Replacements in a nanobody against a DUF1428 domain protein

The target is a DUF1428 domain-containing protein from Alphaproteobacteria.

Target sequence: MSYVNDSVTPVPSDARDAYVASAKQAWALLAEYGALEISENWGDKVPSGQHTDFLRAVDLRDDETIVFSWVRWPDRDTAERCEAAMQNDHRFGALPMPFDGTRMIYGGFTNLFTARADDTPPR

Starting nanobody, numbered sequentially along the chain: QVQLQESGGGLVQAGGSLRLSCKASGIVLGFFDVTWYRQAPGKERELVALIKTNGDTDTVDSVKGRFTISRDNVQNTVYLEMNNLKPEDTAVYYCNAIFFISRTEYWGQGTQVTVSS

Folding the sequences together gives this model.
């Protein structure tokens, strides 16, 4: 069963390029450890909610933008081995972090279902 | 294996000073939020001071101005400088480290601080 790490990150709105550059460097390391996919998504229309929302989840400040991210792994064990390695692999420590990591939220998820639209419909 | 080793505790007279150290092996402490907790006999464990991965620090009001938390990434060590110690500061002091991404948590075994009047 595939496994996904999801995160929501409050990133300074003027740090978009620095964030993308850092994420690309992170991808090289994650792929080495067996990650299958990364997706980094810059907030556009992220509404406030009545009871809760993405903004409150990370205590978003006026000069920040929500980034919604995932990394897909072949299985939980591969994801967990990478996580353990990140704690002592200095190459991860060298990554720029142009955001307040303490307000990032993060979790691991077992994939229940994935579907992709057909590529090209018949003519 | 991951190990957090506290040191620098001991017996000190009221008004004195101690410097606690939390040295890590098996992890790079700069990637961790590090917190000093303390637990006096018969009391719940309480937060004393923390240092975040970005260098920001916070201390509980009862020790503000007396205790300072700092980090030395070259030595892979976090310090708690404790000044103007009081008998109510007597406790076992614990180092706690939480990885900034997954929030994986490690604890040291603690070091005793005893402040005599």
């Amino acid at each position: 069963m595939s496994y996904v790490n999801d995160s929501v990150t409050p990133v300074p709105s003027d740090a978009r390029d620095a964030y993308v550059a850092s994420a690309k460097q992170a991808w090289a390391l994650l792929a080495e450890y067996g990650a299958l996919e990364i997706s980094e998504n810059w907030g556009d229309k992220v509404p406030s909610g009545q009871h809760t929302d993405f903004l409150r989840a990370v205590d978003l400040r006026d000069d920040e933008t929500i980034v919604f991210s995932w990394v897909r792994w072949p299985d939980r064990d591969t994801a967990e081995r990478c996580e353990a390695a990140m704690q002592n692999d200095h190459r991860f420590g060298a990554l720029p972090m142009p955001f307040d990591g303490t307000r990032m939220i993060y979790g691991g998820f077992t994939n229940l279902f994935t579907a992709r639209a057909d590529d090209t419909p018949p003519r | 294996q991951v190990q957090l080793q506290e040191s620098g505790g001991g017996l000190v007279q009221a008004g004195g000073s101690l410097r606690l150290s939390c040295k890590a092996s098996g992890i790079v402490l700069g990637f961790f939020d590090v917190t000093w907790y303390r637990q006096a006999p018969g009391k719940e464990r309480e937060l004393v001071a923390l240092i975040k991965t970005n260098g920001d620090t916070d201390t509980v009001d009862s020790v503000k101005g007396r205790f300072t938390i700092s980090r030395d990434n070259v030595q892979n060590t976090v310090y708690l400088e404790m000044n103007n110690l009081k008998p109510e500061d007597t406790a076992v002091y614990y180092c706690n480290a939480i990885f900034f991404i997954s929030r994986t948590e490690y604890w040291g075994q603690g070091t005793q601080v005893t402040v005599s009047s």

All structures and binding outcomes here are computed predictions, and none comes from an experiment.

The first mutant, K52R in CDR2, leaves predicted affinity essentially unchanged. Arginine rests against target Thr102 as lysine does, while binder Val28 loses its contact with target His90. Either long, positive side chain seems acceptable here, and the starting design remains the parent.

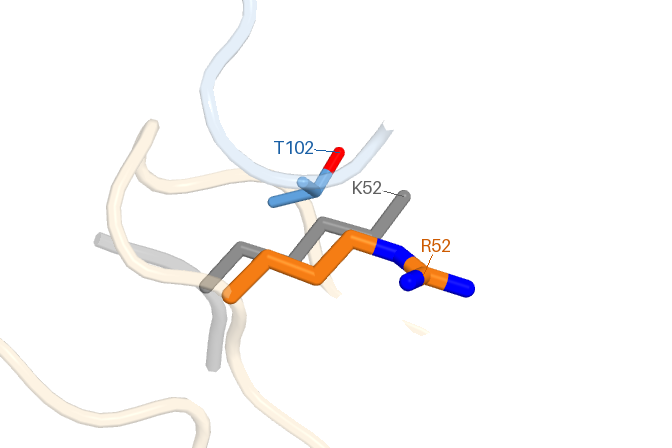
Close-up of K52R beside target Thr102, with the old side chain gray, the new one orange and target residues blue. Here and below, any dashes link polar atoms that lie close in one sampled model; only those that persist from model to model count as bonds in the text.

Combining F32S in CDR1 with S102I in CDR3 is predicted to destabilize the complex. In the parent, Phe32 lies against target Gln87, and Ser102 hydrogen-bonds to target Glu83 while touching target Tyr106. The mutant cannot be placed reliably on the target. It gives up both an aromatic ring and a hydroxyl, and either loss could be responsible.

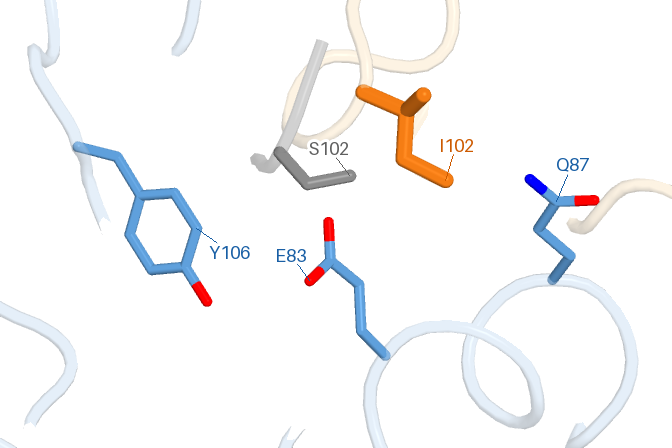
Close-up of S102I with target Glu83, Gln87 and Tyr106.

With F99L and T104Q, both in CDR3, predicted affinity falls. The parent's Phe99 covers Met86 and Gln87 on a target helix, and its Thr104 makes another hydrogen bond to Glu83. Leucine offers less flat surface and glutamine holds its polar group farther out, but without a dependable model of this complex their effects cannot be separated.

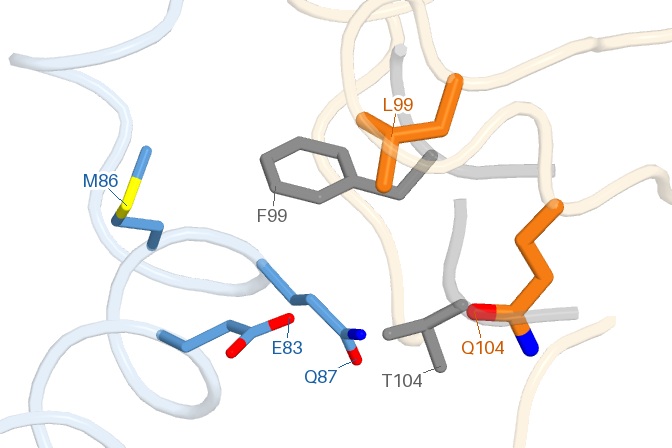
Close-up of F99L and T104Q with target Glu83, Met86 and Gln87.

Y106E, at the end of CDR3, is disfavored by the calculation. The binder's Tyr106 hydrogen-bonds to target Gln87, and no clear binding mode emerges with glutamate. A carboxylate can accept a hydrogen bond, but this shorter, charged side chain may be unable to stand in for tyrosine.

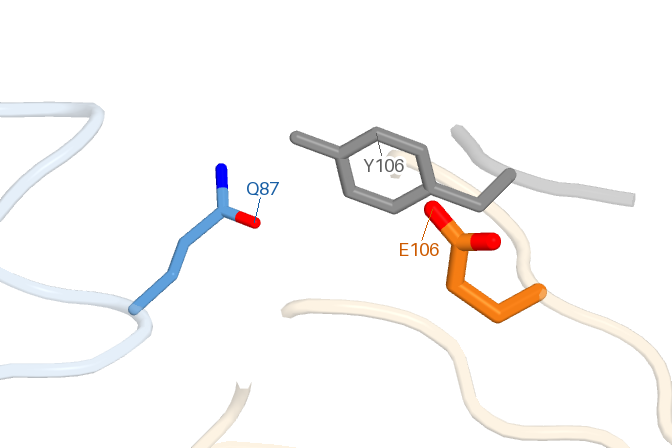
Close-up of Y106E with target Gln87.

Y106L, at the same position, also lowers predicted affinity. Leucine cannot form the hydrogen bond to target Gln87, and the binder's placement is again uncertain. Since both a charged and a hydrophobic substitute fare worse, the position probably needs tyrosine's reach, with a hydroxyl at the end of a rigid ring.

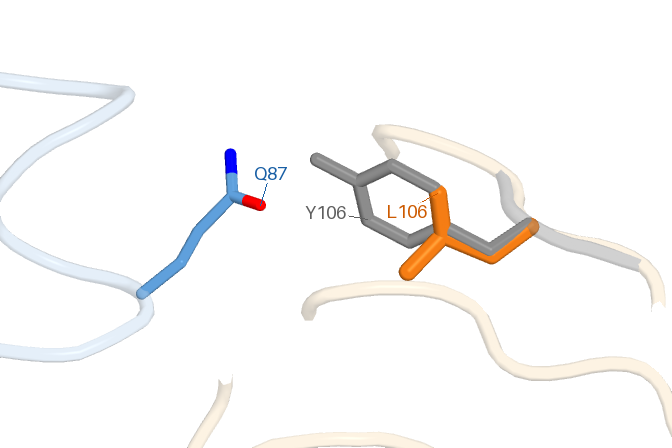
Close-up of Y106L, laid onto the parent's pose, with target Gln87.

The pair F32N and S102T is predicted to destabilize the complex. Threonine keeps a hydroxyl that could in principle serve target Glu83, whereas asparagine removes the ring that lies against target Gln87. That makes position 32 the likelier cause, although the mutant yields no trustworthy structure in which to check.

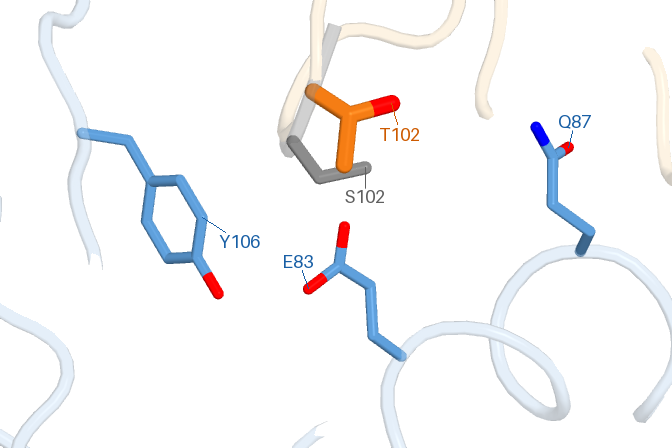
Close-up of S102T with target Glu83, Gln87 and Tyr106.

The calculation disfavors F31Y together with F32Y in CDR1. The parent's two phenylalanines meet target Gly93 and Gln87, respectively, and with a hydroxyl added to each ring the binder finds no convincing orientation. A polar tip may be hard to accommodate at one or both sites. All three mutants that replace Phe32 have fared worse, though each carries a second change.

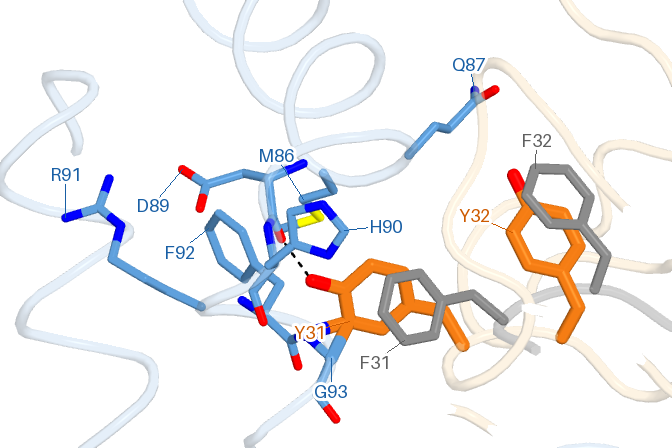
Close-up of F31Y and F32Y with target residues including Met86, Gln87, Phe92 and Gly93.

Predicted affinity falls with F99K and T104Y in CDR3. A charged lysine takes the place of the ring over target Met86 and Gln87, and a bulky tyrosine replaces the threonine bonded to target Glu83. Either could be disruptive, and the modelled complex is too uncertain to say which. The starting design is still the parent.

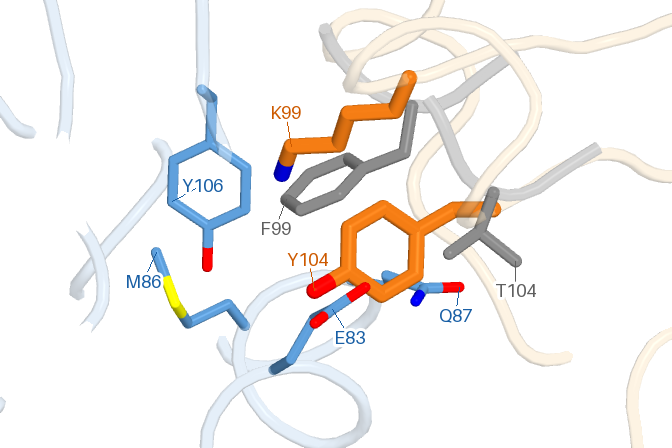
Close-up of F99K and T104Y, laid onto the parent's pose, with target Glu83, Met86, Gln87 and Tyr106.

I101L with T104I, also in CDR3, is predicted to stabilize the complex greatly. Where Ile101 touches only target Tyr106, leucine reaches target Met86, Met104 and Tyr106. Ile104 gives up threonine's hydrogen bond to Glu83 and only grazes Gln87. Elsewhere, binder Ile27 gains a contact with target Gln87 and binder Phe31 adds target Phe92 and Leu95, while Ser102 keeps its hydrogen bond but no longer nestles against target Glu83 and Tyr106.

Leucine branches farther from the backbone than isoleucine, which may fit it better to this hydrophobic patch, but neither replacement is tested alone. The hydrogen bond from position 104 is evidently dispensable in this setting. This mutant becomes the parent.

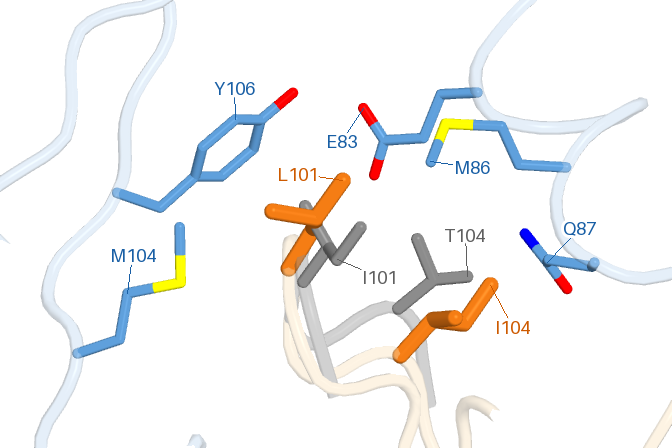
Close-up of I101L and T104I with target Glu83, Met86, Gln87, Met104 and Tyr106.

D56R in CDR2 makes predicted affinity fall sharply. Asp56 has no persistent contact with the target, yet the arginine mutant has no well-defined bound position. The contacts do not explain this, although the charge reversal might disturb the loop or longer-range electrostatics.

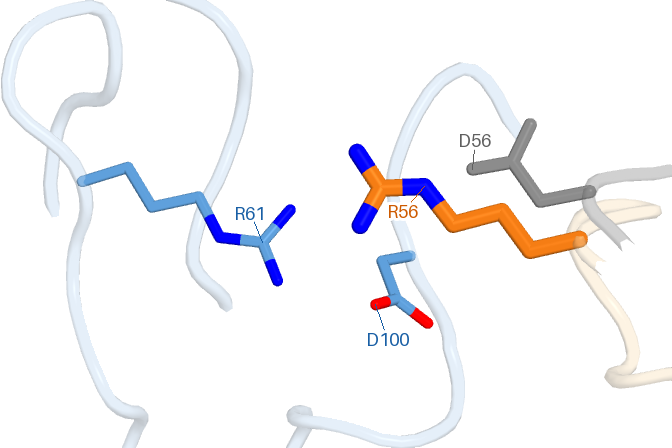
Close-up of D56R with target Arg61 and Asp100.

N54D, in the same loop, is strongly disfavored by the calculation. Asn54 sits against the target's Phe99, and with aspartate the docking becomes unreliable. The two side chains are nearly the same shape, so the cost probably comes from losing the amide's hydrogen-bond donor or from bringing negative charge toward target Asp100.

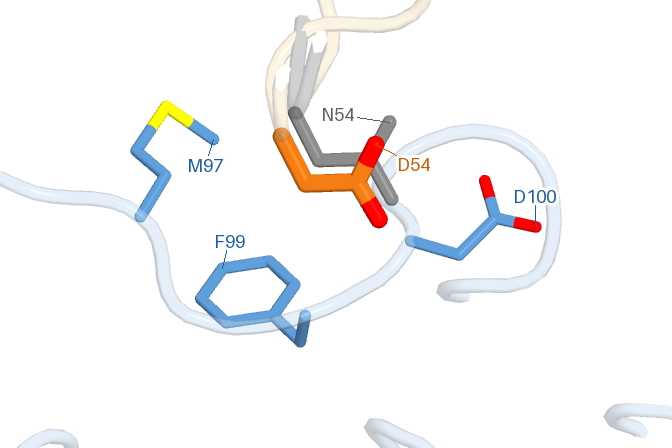
Close-up of N54D with target Met97, Phe99 and Asp100.

F100S in CDR3 is predicted to destabilize the complex severely. The parent's Phe100 lies against target Met97 and Met104, whose flexible, sulfur-containing side chains are good partners for an aromatic ring. No credible complex is obtained with serine, which is presumably too small and polar to cover them.

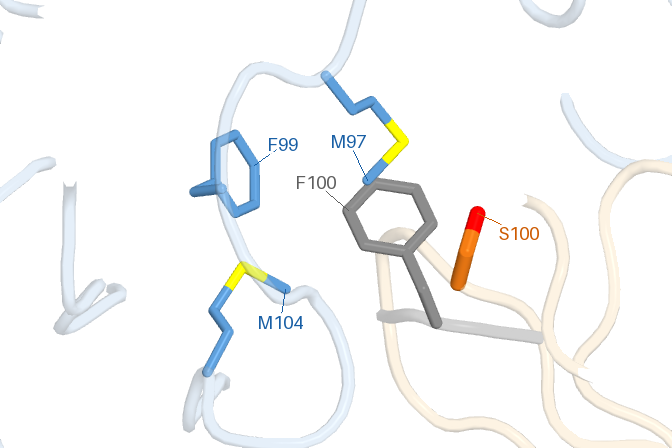
Close-up of F100S with target Met97, Phe99 and Met104.

With F31Y in CDR1 and F99W in CDR3, predicted affinity drops steeply. In this parent, Phe31 is surrounded by target Met86, Phe92, Gly93, Leu95 and Met97, and the binder's Phe99 lies along target Glu83, Met86 and Gln87. Both replacements add bulk and a polar group to closely fitted rings. Crowding at either site is plausible, but the mutant's placement is too doubtful to show it.

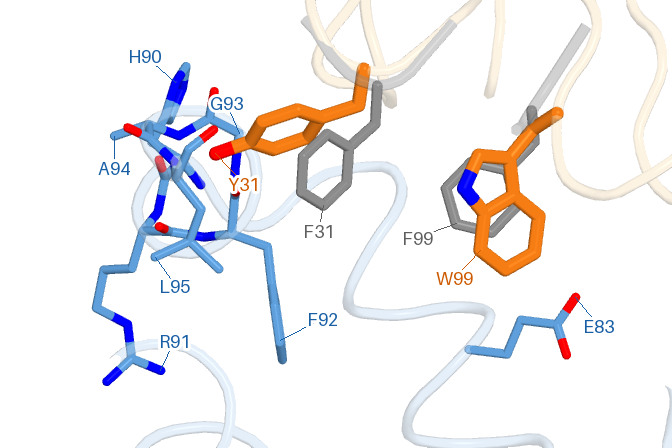
Close-up of F31Y and F99W, laid onto the parent's pose, with target residues including Glu83, Phe92, Gly93 and Leu95.

S102T, now on its own, is favored by the calculation. Serine's hydrogen bond to target Glu83 gives way to a close nonbonded contact between threonine and the same residue. The extra methyl group may fill space or steady CDR3. This suggests that the earlier loss with F32N and S102T came from the asparagine, although the parent has changed in between. Thr102 is carried forward in the new parent.

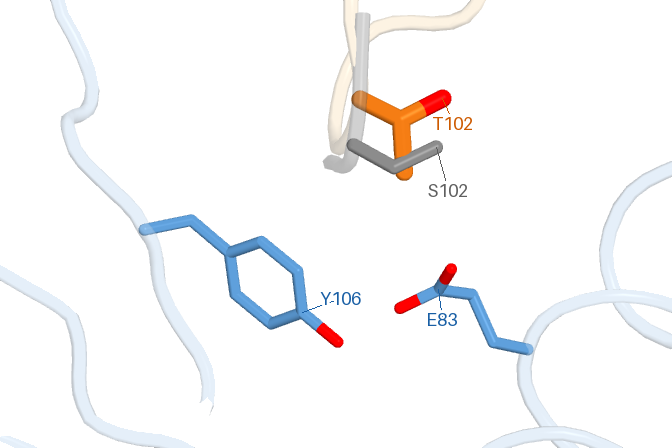
Close-up of S102T with target Glu83 and Tyr106.

I27R in CDR1 with I104V in CDR3 brings a large fall in predicted affinity. Arg27 still touches target Gln87, as isoleucine does, but the shorter Val104 loses even the glancing contact with it. Binder Arg103 gains a contact with target Thr102. These modest shifts do not account for so large an effect, and it cannot be assigned to either replacement.

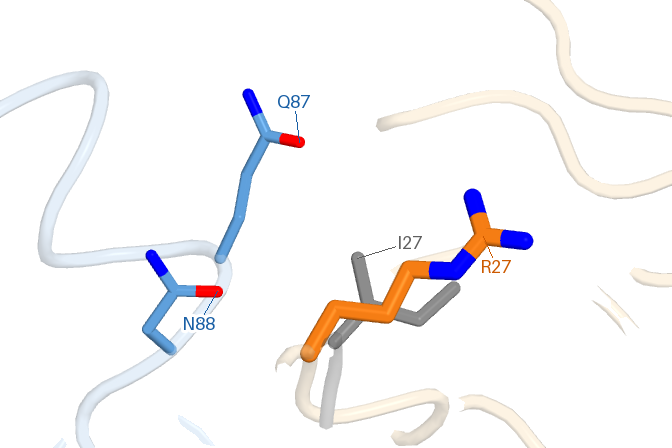
Close-up of I27R with target Gln87 and Asn88.

F100Y in CDR3 is predicted to destabilize the complex substantially. Tyrosine keeps the contacts with target Met97 and Met104, but others disappear: binder Phe31 leaves target Leu95, Lys52 leaves target Asp100, and Asn54 leaves target Phe99. Making room for the hydroxyl may displace the neighboring loops. Taken with F100S, this argues for a large and wholly nonpolar side chain here.

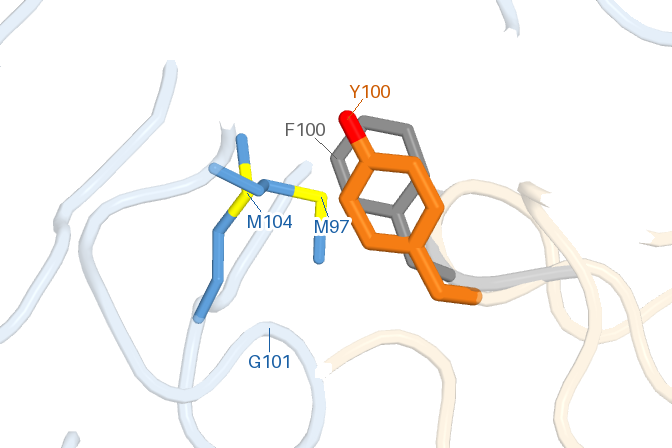
Close-up of F100Y with target Met97, Gly101 and Met104.

Predicted affinity rises with F31M in CDR1. Methionine keeps phenylalanine's contacts with target Phe92 and Gly93 but drops those with Met86, Leu95 and Met97, and binder Asn54 gains a hydrogen bond to the backbone of target Phe99. A slimmer, flexible side chain may let CDR2 settle closer, which would also fit the poor showing of both mutants with the larger tyrosine here. Met31 is retained.

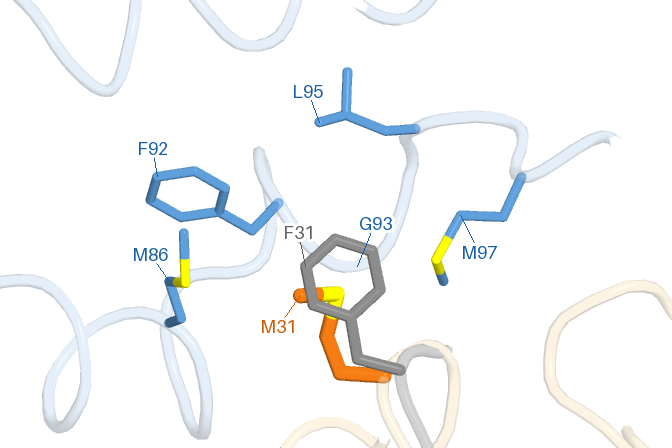
Close-up of F31M with target Met86, Phe92, Gly93, Leu95 and Met97.

This last mutant is the best design of the run, carrying F31M, I101L, S102T and T104I. Its predicted affinity is far higher than that of the starting nanobody, though its modelled interface is only moderately confident.

Final sequence: QVQLQESGGGLVQAGGSLRLSCKASGIVLGMFDVTWYRQAPGKERELVALIKTNGDTDTVDSVKGRFTISRDNVQNTVYLEMNNLKPEDTAVYYCNAIFFLTRIEYWGQGTQVTVSS

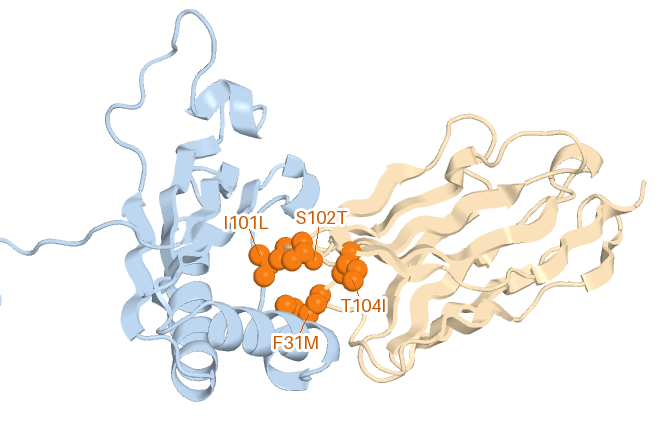
The whole final complex, with the target pale blue, the binder pale orange and the side chains that differ from the start as orange spheres.

Against this target, the predictions favor nonpolar side chains fitted to the methionine-rich surface: binder Phe100 against target Met97 and Met104, Leu101 against target Met86, Met104 and Tyr106, and Met31 against target Phe92 and Gly93. Target Gln87 is the other focus. It meets binder Ile27, Phe32 and Phe99, and forms hydrogen bonds with the backbone of Val28 and with the binder's Tyr106. Beside target Glu83, threonine is preferred to serine at binder position 102, and isoleucine at 104 is favored in combination with Leu101. In CDR2, the final model has a neutral Asn54 bonded to the target backbone and a positive Lys52 in a salt bridge with target Asp100.

The calculations argue against serine or tyrosine at binder position 100, aspartate at 54, arginine at 56, and glutamate or leucine at 106. Tyrosine at 31, arginine at 27, isoleucine at 102, glutamine, tyrosine or valine at 104, and replacements of Phe32 or Phe99 are also suspect, though they are seen only in pairs.